Designing a minibinder for an archaeal DUF1947 protein

A tryptophan on a helix near the C-terminus marks the binding site on this archaeal DUF1947 domain-containing protein. Around it lie a tyrosine, a leucine, a valine and several glutamates, and farther along are a methionine and an arginine-bearing loop. All structures and binding effects described here come from computation, and none has been measured at the bench.

The target sequence is: MARAGRELKLKGRHRLKEKEARRILEGLKENFGIELEEESLDIARLGEVEVILSRKEPLLFRRPGEVWVPTLYLLLKHPEAKRRVTVDMGGVKAVSGGANVMAPGVVDCYREVKEGDIVWVADERHGRPLAVGVALMDSEKMVRERRGVAVKSLHHVGDRIWEIGAETS

The starting binder, 84 residues long, is: QPVDFFDEVPRQVFKLAQRYGIFPGMSYEEFLRHAQNSFDGLREGRRQLRRLLRRSTDAAERAELRELLQLFAIRRLQLLAAQQ

Structure prediction before any mutation:
């Protein structure tokens, strides 16, 4: 029988090796223009997901074999980050709750986004990061299309990754 | 012109919190100050909601508790964004 549904806690937390940390930081700078100054990064697992943390704050996550994905915590600190997709205010509730971004809701997209890129989603009024996901359209198509999914959501406010940083213990 | 959903969060949270006895006996102004504009208050509210959710077996109640947890998460995002 399946156990009670409280098993998803961080496991195996240990210090990330320096070479791997450097590689991750280089990728952040190249892909998002984020220069992270953390000296000590840890890695842990949350179910099948690997998580990179500084103190209690998750900064990146991925499934093994996939690319590293920035968390909303990291993007809150870097409003200037590349690969931003801006959505209208009508989409804020749905997107913050984990809905995919539909093309009609996109009002702007960072110019170098390609299909398959990891992108972050922000509201048009305040630039608040609402979600992180995979672009299903390039930047030109995203703002031109009036139907279809523009971004497939991977991470949103209140999800399991978000909750790592909200942990009270 | 569309309303910013995030500005409605504290009112929605207050209504649901009253129903589940989270921070009982507060006026809306007291609730806003103690439970929605404080990281400690948000953390305590989240803890109480998770406790209620662990005990709940009713599907409708569980859905409302998850919605309330989501609203607390959104409020936390608002406070974090304001620190930047």
């Amino acid at each position: 029988m399946a156990r009670a549904g409280r098993e998803l806690k961080l496991k195996g937390r240990h210090r990330l090796k320096e070479k791997e940390a450097r590689r991750i930081l280089e990728g952040l700078k190249e892909n998002f223009g984020i220069e992270l100054e953390e000296e000590s990064l840890d890695i842990a697992r949350l179910g099948e997901v690997e998580v990179i943390l500084s103190r209690k704050e998750p900064l990146l996550f991925r499934r093994p074999g996939e690319v590293w994905v920035p968390t909303l915590y990291l993007l809150l600190k870097h409003p200037e980050a590349k690969r931003r997709v801006t959505v209208d205010m009508g989409g804020v509730k749905a997107v913050s709750g984990g809905a995919n971004v539909m093309a009609p809701g996109v009002v702007d997209c960072y110019r170098e986004v390609k299909e398959g890129d990891i992108v972050w989603v922000a509201d048009e009024r305040h630039g608040r990061p609402l979600a992180v996901g995979v672009a299903l359209m390039d930047s030109e198509k995203m703002v031109r299309e009036r139907r279809g999914v523009a971004v497939k959501s991977l991470h949103h406010v209140g999800d399991r990754i978000w909750e790592i940083g909200a942990e009270t213990s | 012109q569309p309303v910013d959903f995030f500005d409605e969060v504290p009112r929605q949270v207050f209504k649901l919190a009253q129903r589940y006895g989270i921070f009982p006996g507060m006026s809306y102004e007291e609730f806003l100050r103690h439970a929605q504009n404080s990281f400690d208050g948000l953390r305590e509210g989240r803890r109480q909601l998770r406790r209620l959710l662990r005990r709940s077996t009713d599907a409708a109640e569980r859905a409302e508790l998850r919605e309330l947890l989501q609203l607390f998460a959104i409020r936390r995002l608002q406070l974090l964004a304001a620190q930047q």

The binder lays its fourth helix across target Trp162, while its N-terminal loop and first helix reach target Met89, Lys93 and Arg128. Mutations always refer to the binder. Each variant is made from, and compared with, the best design so far, called the baseline.

Gln70Tyr/Ala73Leu alters helix 4, where Gln70 hydrogen-bonds to the backbone of target Ser96 and Val157, and Ala73 grazes target Val157 and Trp162. Computed binding goes down sharply, and no reliable complex emerges. Lost hydrogen bonds, crowding by leucine, or both may be responsible.

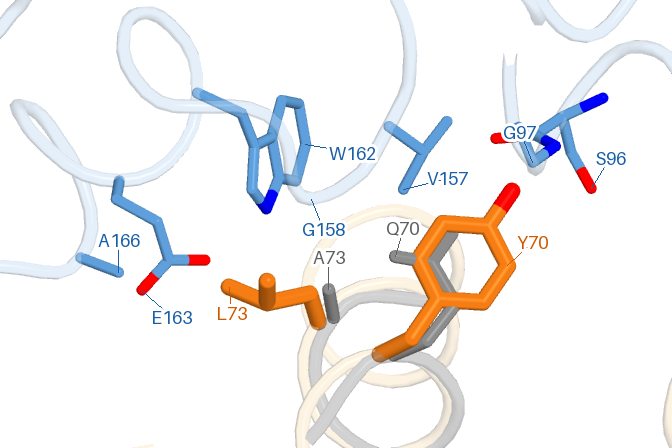
Gln70Tyr/Ala73Leu is laid onto the earlier pose near target Ser96, Val157 and Trp162, with old side chains gray, new ones orange and target residues blue. Dashes in these pictures mark polar contacts in a single prediction; the text follows the consensus of the predictions, so the two can differ.

Phe5Glu/Arg54Glu replaces a helix 1 ring resting on target Lys93 and a helix 3 arginine close to the like-charged target Arg6. The variant is a poorer predicted binder. Glu5 finds no lasting partner, Glu54 only brushes target Gly5, and binder Asp4 loses its contacts. Removing the ring probably loosens the N-terminal region more than any relief of repulsion can repay.

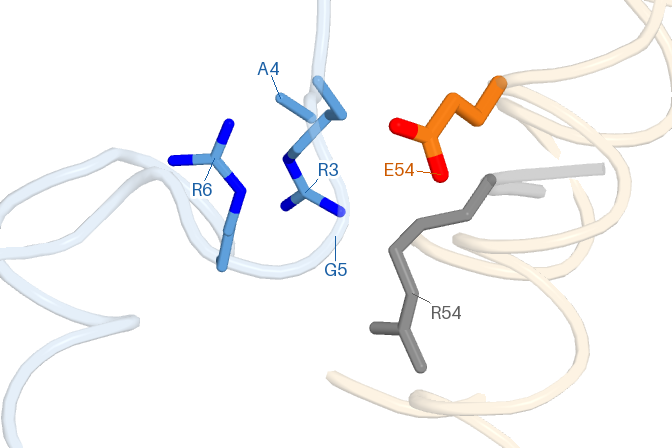
Arg54Glu is shown beside target Gly5 and Arg6.

Phe5Tyr/Arg75Met changes the same ring on target Lys93, along with a helix 4 arginine that has no regular target partner. The pair is predicted to improve binding and becomes the baseline. Tyr5 still lies against the lysine, Met75 makes no lasting contact, and binder Ala73 now settles on target Val157. Either mutation could account for the gain.

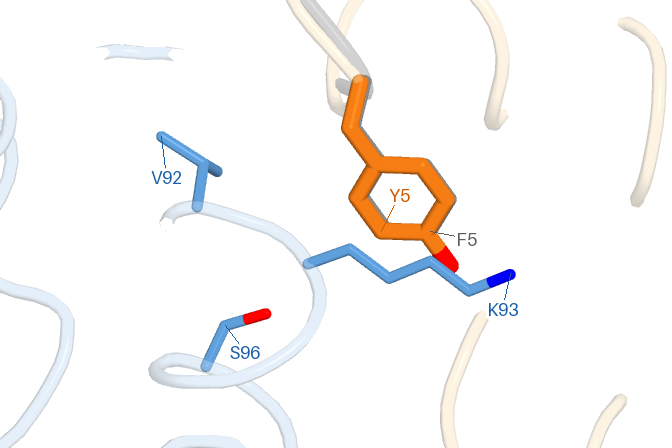
Phe5Tyr is shown with target Val92, Lys93 and Ser96.

In Ile74Val/Arg76Gly, both on helix 4, the isoleucine skims target Ser96 and Val157, while the arginine hydrogen-bonds to target Tyr73, Gly165 and Ser169 and leans on Trp162. The change is predicted to be harmless, though without benefit, and the baseline stays. Val74 behaves like isoleucine, and Gly76 retains just a light touch on the tryptophan. The arginine's network thus appears dispensable.

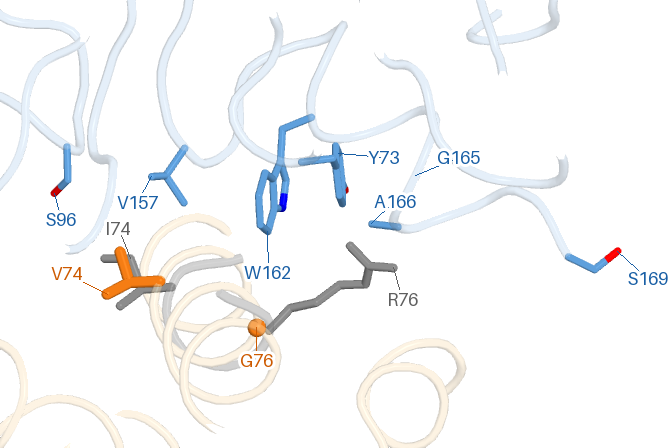
Ile74Val/Arg76Gly is shown with target Tyr73, Val157 and Trp162.

Asp4Gly/Ala73Gly removes two short side chains. Asp4, in the N-terminal loop, rests on target Met89, hydrogen-bonds to His126 and forms a salt bridge with Arg128, and Ala73 sits on target Val157. This is predicted to be very harmful, leaving the binder without a dependable placement. Glycine erases those side-chain contacts and adds flexibility, so both sites may suffer.

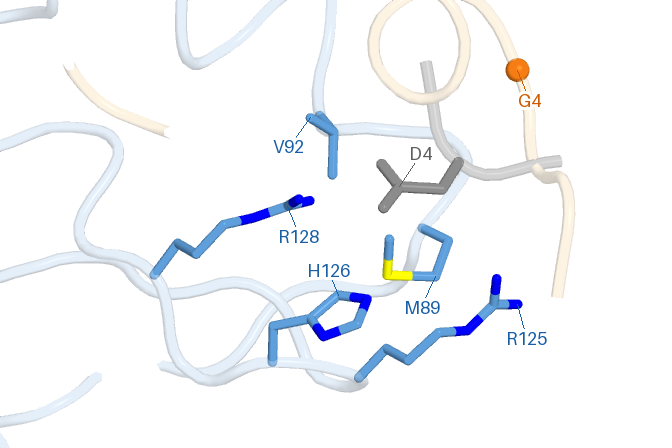
Asp4Gly is laid onto the earlier pose near target Met89, His126 and Arg128.

Arg76His/Leu79Ile exchanges the arginine spanning target Tyr73 and Trp162, plus a helix 4 leucine without steady target contact. Computed binding is essentially level, and the variant is set aside. His76 lies on target Trp162 and Ala166 without the former hydrogen bonds, again suggesting that they matter little, and Ile79 remains uninvolved.

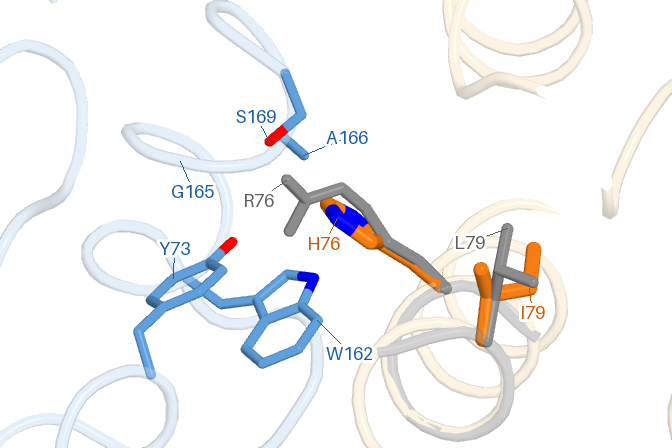
Arg76His/Leu79Ile is shown with target Tyr73, Trp162 and Ala166.

Arg66Phe/Leu80Ala also falls on helix 4, where Arg66 has no stable partner and Leu80 nestles among target Tyr73, Leu76 and Trp162. The result is a much poorer predicted binder whose position is uncertain. Alanine would leave this hydrophobic patch underfilled, although the new phenylalanine may share the blame.

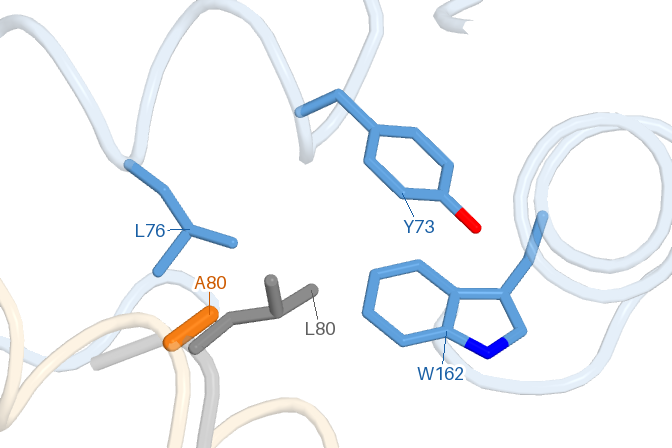
Leu80Ala is shown against target Tyr73, Leu76 and Trp162.

Pro2Phe/Gln84Arg changes both ends of the binder. Pro2 makes a backbone hydrogen bond to target Arg125, and Gln84 lies against target Leu76 and Lys77. The mutations are predicted to diminish binding greatly. Phe2 rests on target Met89 instead, and Arg84 scarcely reaches Leu76. Loss of the hydrogen bond and repulsion from the target lysine are both plausible causes.

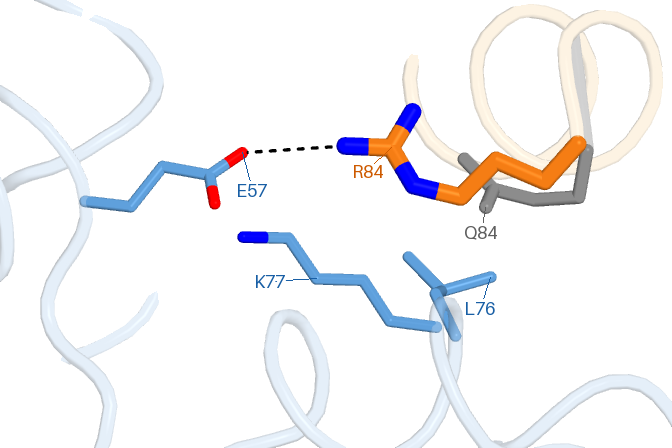
Gln84Arg is shown near target Glu57, Leu76 and Lys77.

Arg46Lys/Ala73Leu replaces a helix 3 arginine paired with target Glu163 and the alanine on target Val157. Computed binding goes down steeply, with no trustworthy docking. Since lysine preserves the charge and Leu73 has accompanied such a collapse before, crowding by leucine is the likelier explanation.

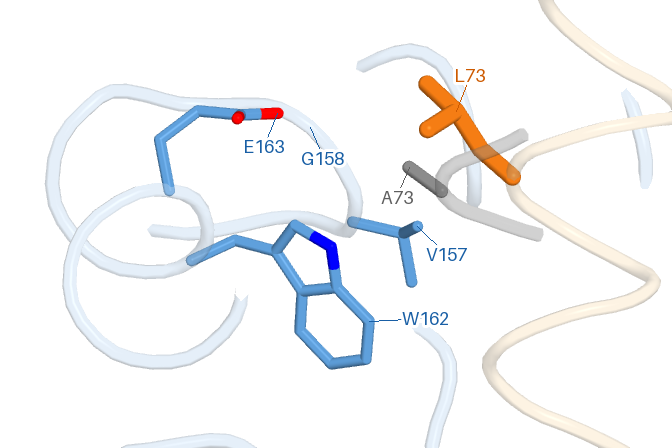
Ala73Leu is shown among target Val157, Gly158, Trp162 and Glu163.

Ala73Lys/Gln84Val again alters the residue on target Val157, together with the glutamine against target Leu76 and Lys77. It is predicted to impair binding severely, and no convincing complex forms. Even with target Glu163 nearby, lysine probably lacks room, though Val84 may contribute.

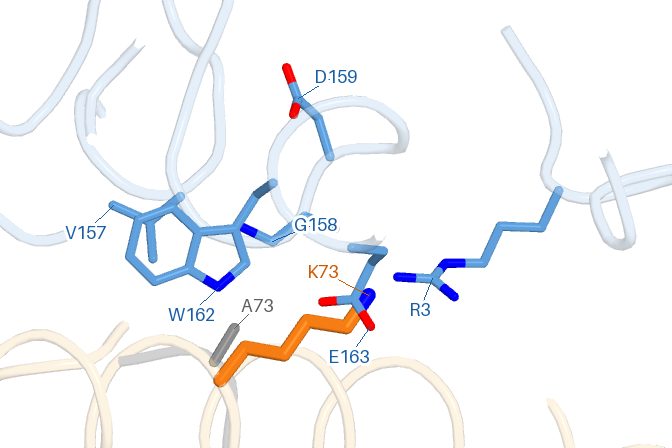
Ala73Lys is laid onto the earlier pose near target Val157, Trp162 and Glu163.

Tyr5Phe/Ser56Ala restores the original ring on target Lys93 and trims a loop serine that has no consistent contact. The predicted effect on binding is neutral, so the baseline is retained. Phe5 keeps the lysine contact, while binder Asp4 switches from target Arg128 to Arg125. The hydroxyl seems optional, which hints that Met75 had a part in the earlier gain.

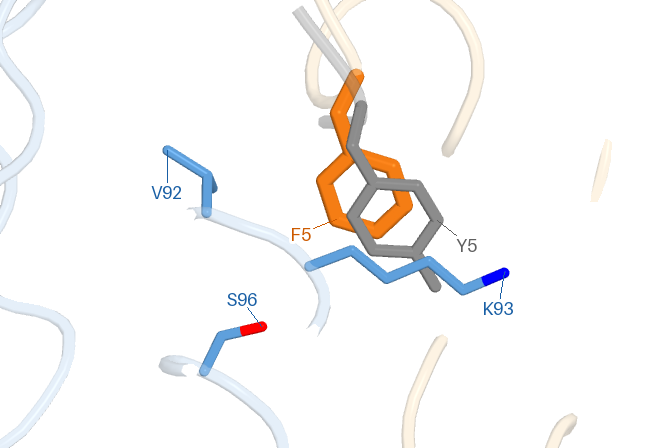
Tyr5Phe is shown with target Val92, Lys93 and Ser96.

Asp4Glu/Leu77Phe enlarges the aspartate paired with target Arg128 and a helix 4 leucine fitted against target Leu76, Val157 and Trp162. A far poorer predicted binder results, with no well-defined placement. The rigid ring may not fit the leucine's space, and the longer acid may also be misplaced.

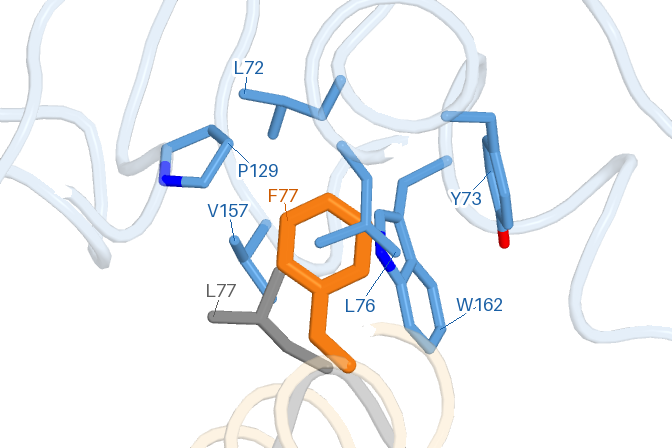
Leu77Phe is shown among target Leu76, Val157 and Trp162.

Val3Leu/Asp4Gln concerns the N-terminal loop, where Val3 grazes target Met89 and Asp4 engages target His126 and Arg128. Computed binding goes down. Leu3 makes fuller contact with the methionine, but Gln4 holds nothing steadily, and binder Pro2 loses its hydrogen bond. The extra packing apparently cannot replace the short, charged side chain.

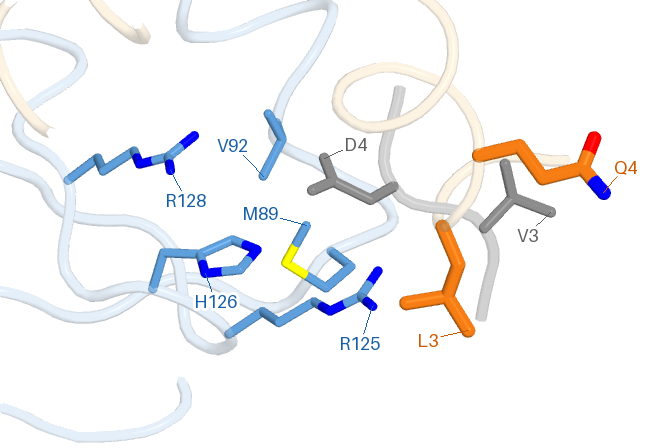
Val3Leu/Asp4Gln is shown with target Met89, His126 and Arg128.

Pro2Trp/Leu80Phe puts aromatics in place of the proline bonded to target Arg125 and the leucine on target Tyr73, Leu76 and Trp162. This is predicted to be highly harmful, and the binding arrangement becomes uncertain. Position 80 may need leucine's particular size, but an aromatic at position 2 is also suspect.

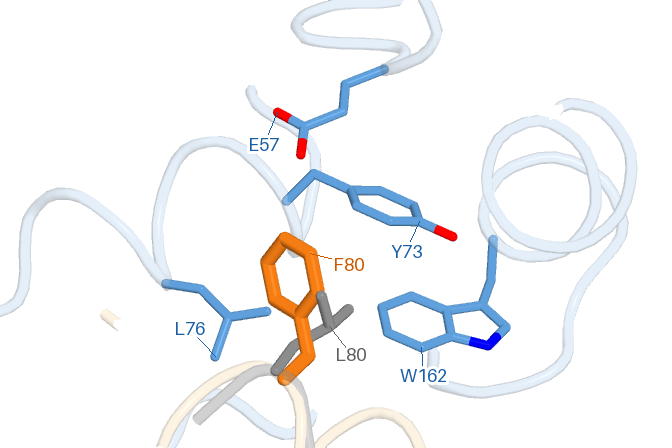
Leu80Phe is shown against target Tyr73, Leu76 and Trp162.

Asp4Glu/Leu69Asp lengthens the acid facing target Arg128 and puts a charge in place of a helix 4 leucine with no steady target contact. The pair is predicted to impair binding strongly. Neither new residue holds the target, and binder Pro2 and Phe6 lose contacts, although salt bridges form elsewhere. Charge alone seems insufficient at position 4, and Asp69 may also destabilize the binder's helix.

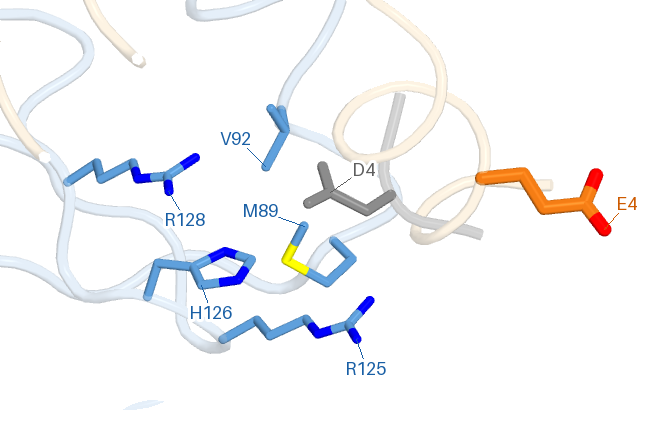
Asp4Glu is shown near target Met89, His126 and Arg128.

Ile74Gln/Arg76Glu replaces the isoleucine skimming target Ser96 and Val157 and the arginine over target Tyr73 and Trp162. It is predicted to diminish binding. Gln74 hydrogen-bonds to the serine and Glu76 to the tryptophan, yet binder Pro2 and Asp4 lose their original partners. Because glycine and histidine are tolerated at position 76, the cost probably comes from negative charge near the target's glutamates, or from Gln74.

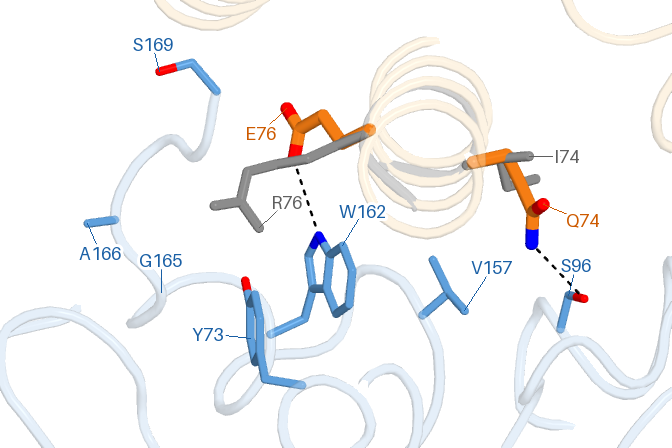
Ile74Gln/Arg76Glu is shown with target Tyr73, Ser96 and Trp162.

Arg43Gln/Arg50Tyr removes charge from helix 3, where Arg43 hydrogen-bonds to the backbone of target Ser169 and Arg50 pairs with target Glu7 and Glu167. Computed binding hardly moves, and the baseline stands. Gln43 bonds to the backbone of target Ala166 and Glu167, and Tyr50 to Glu163, so neutral hydrogen-bond donors appear adequate here.

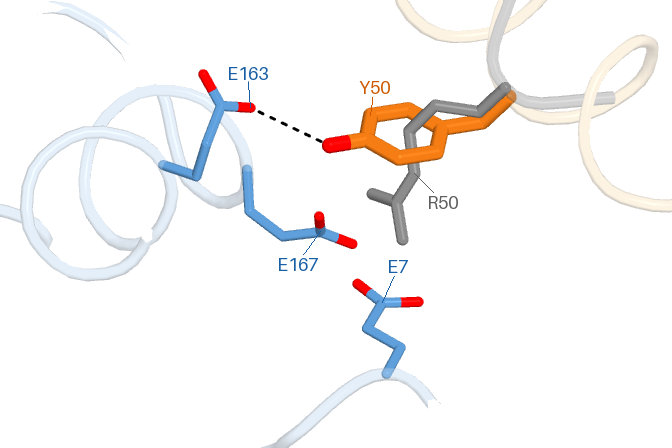
Arg50Tyr is shown with target Glu7, Glu163 and Glu167.

Val13Ala/Lys15Glu changes two helix 1 residues that make no sustained contact with the target. It is predicted to boost binding and becomes the baseline. Neither new residue engages the target, so the contacts offer no explanation. An effect on the binder's own fold or overall charge is possible.

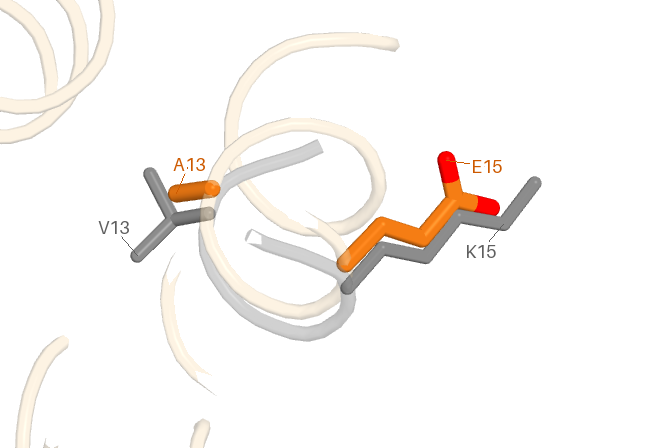
Val13Ala/Lys15Glu is shown with no target residue close enough to be drawn.

The best design therefore carries Phe5Tyr/Val13Ala/Lys15Glu/Arg75Met. It has a confidently modelled interface and is a much better predicted binder than the starting design.

Its sequence is: QPVDYFDEVPRQAFELAQRYGIFPGMSYEEFLRHAQNSFDGLREGRRQLRRLLRRSTDAAERAELRELLQLFAIMRLQLLAAQQ

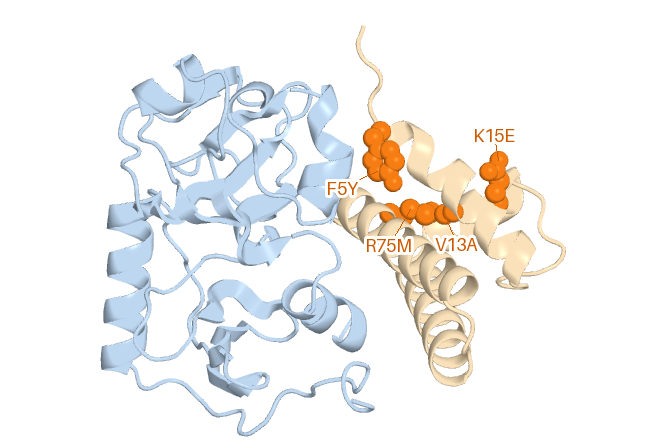
The final complex is shown with the target pale blue, the binder pale orange and the side chains that differ from the start as orange spheres.

The predictions favor a close fit of helix 4 around target Trp162, with leucines at binder positions 77 and 80, alanine at 73 and glutamine at 70, where it can reach the target backbone. At the N-terminus they favor Pro2, the short acid Asp4 facing the target's arginine loop, and an aromatic at position 5 on target Lys93, beside the unvaried Phe6. Gln84 and Arg46 are also best kept. Since all mutations come in pairs, these individual preferences remain inferences.

Binder positions 43 and 50 accept neutral polar residues, and position 76 accepts glycine or histidine. The models argue against extra bulk at 73, 77 or 80, shrinking Leu80, replacing Asp4, and acids at 5, 69 or 76. The predicted gains come from preserving the central contacts while adjusting residues at the edge of the interface or outside it.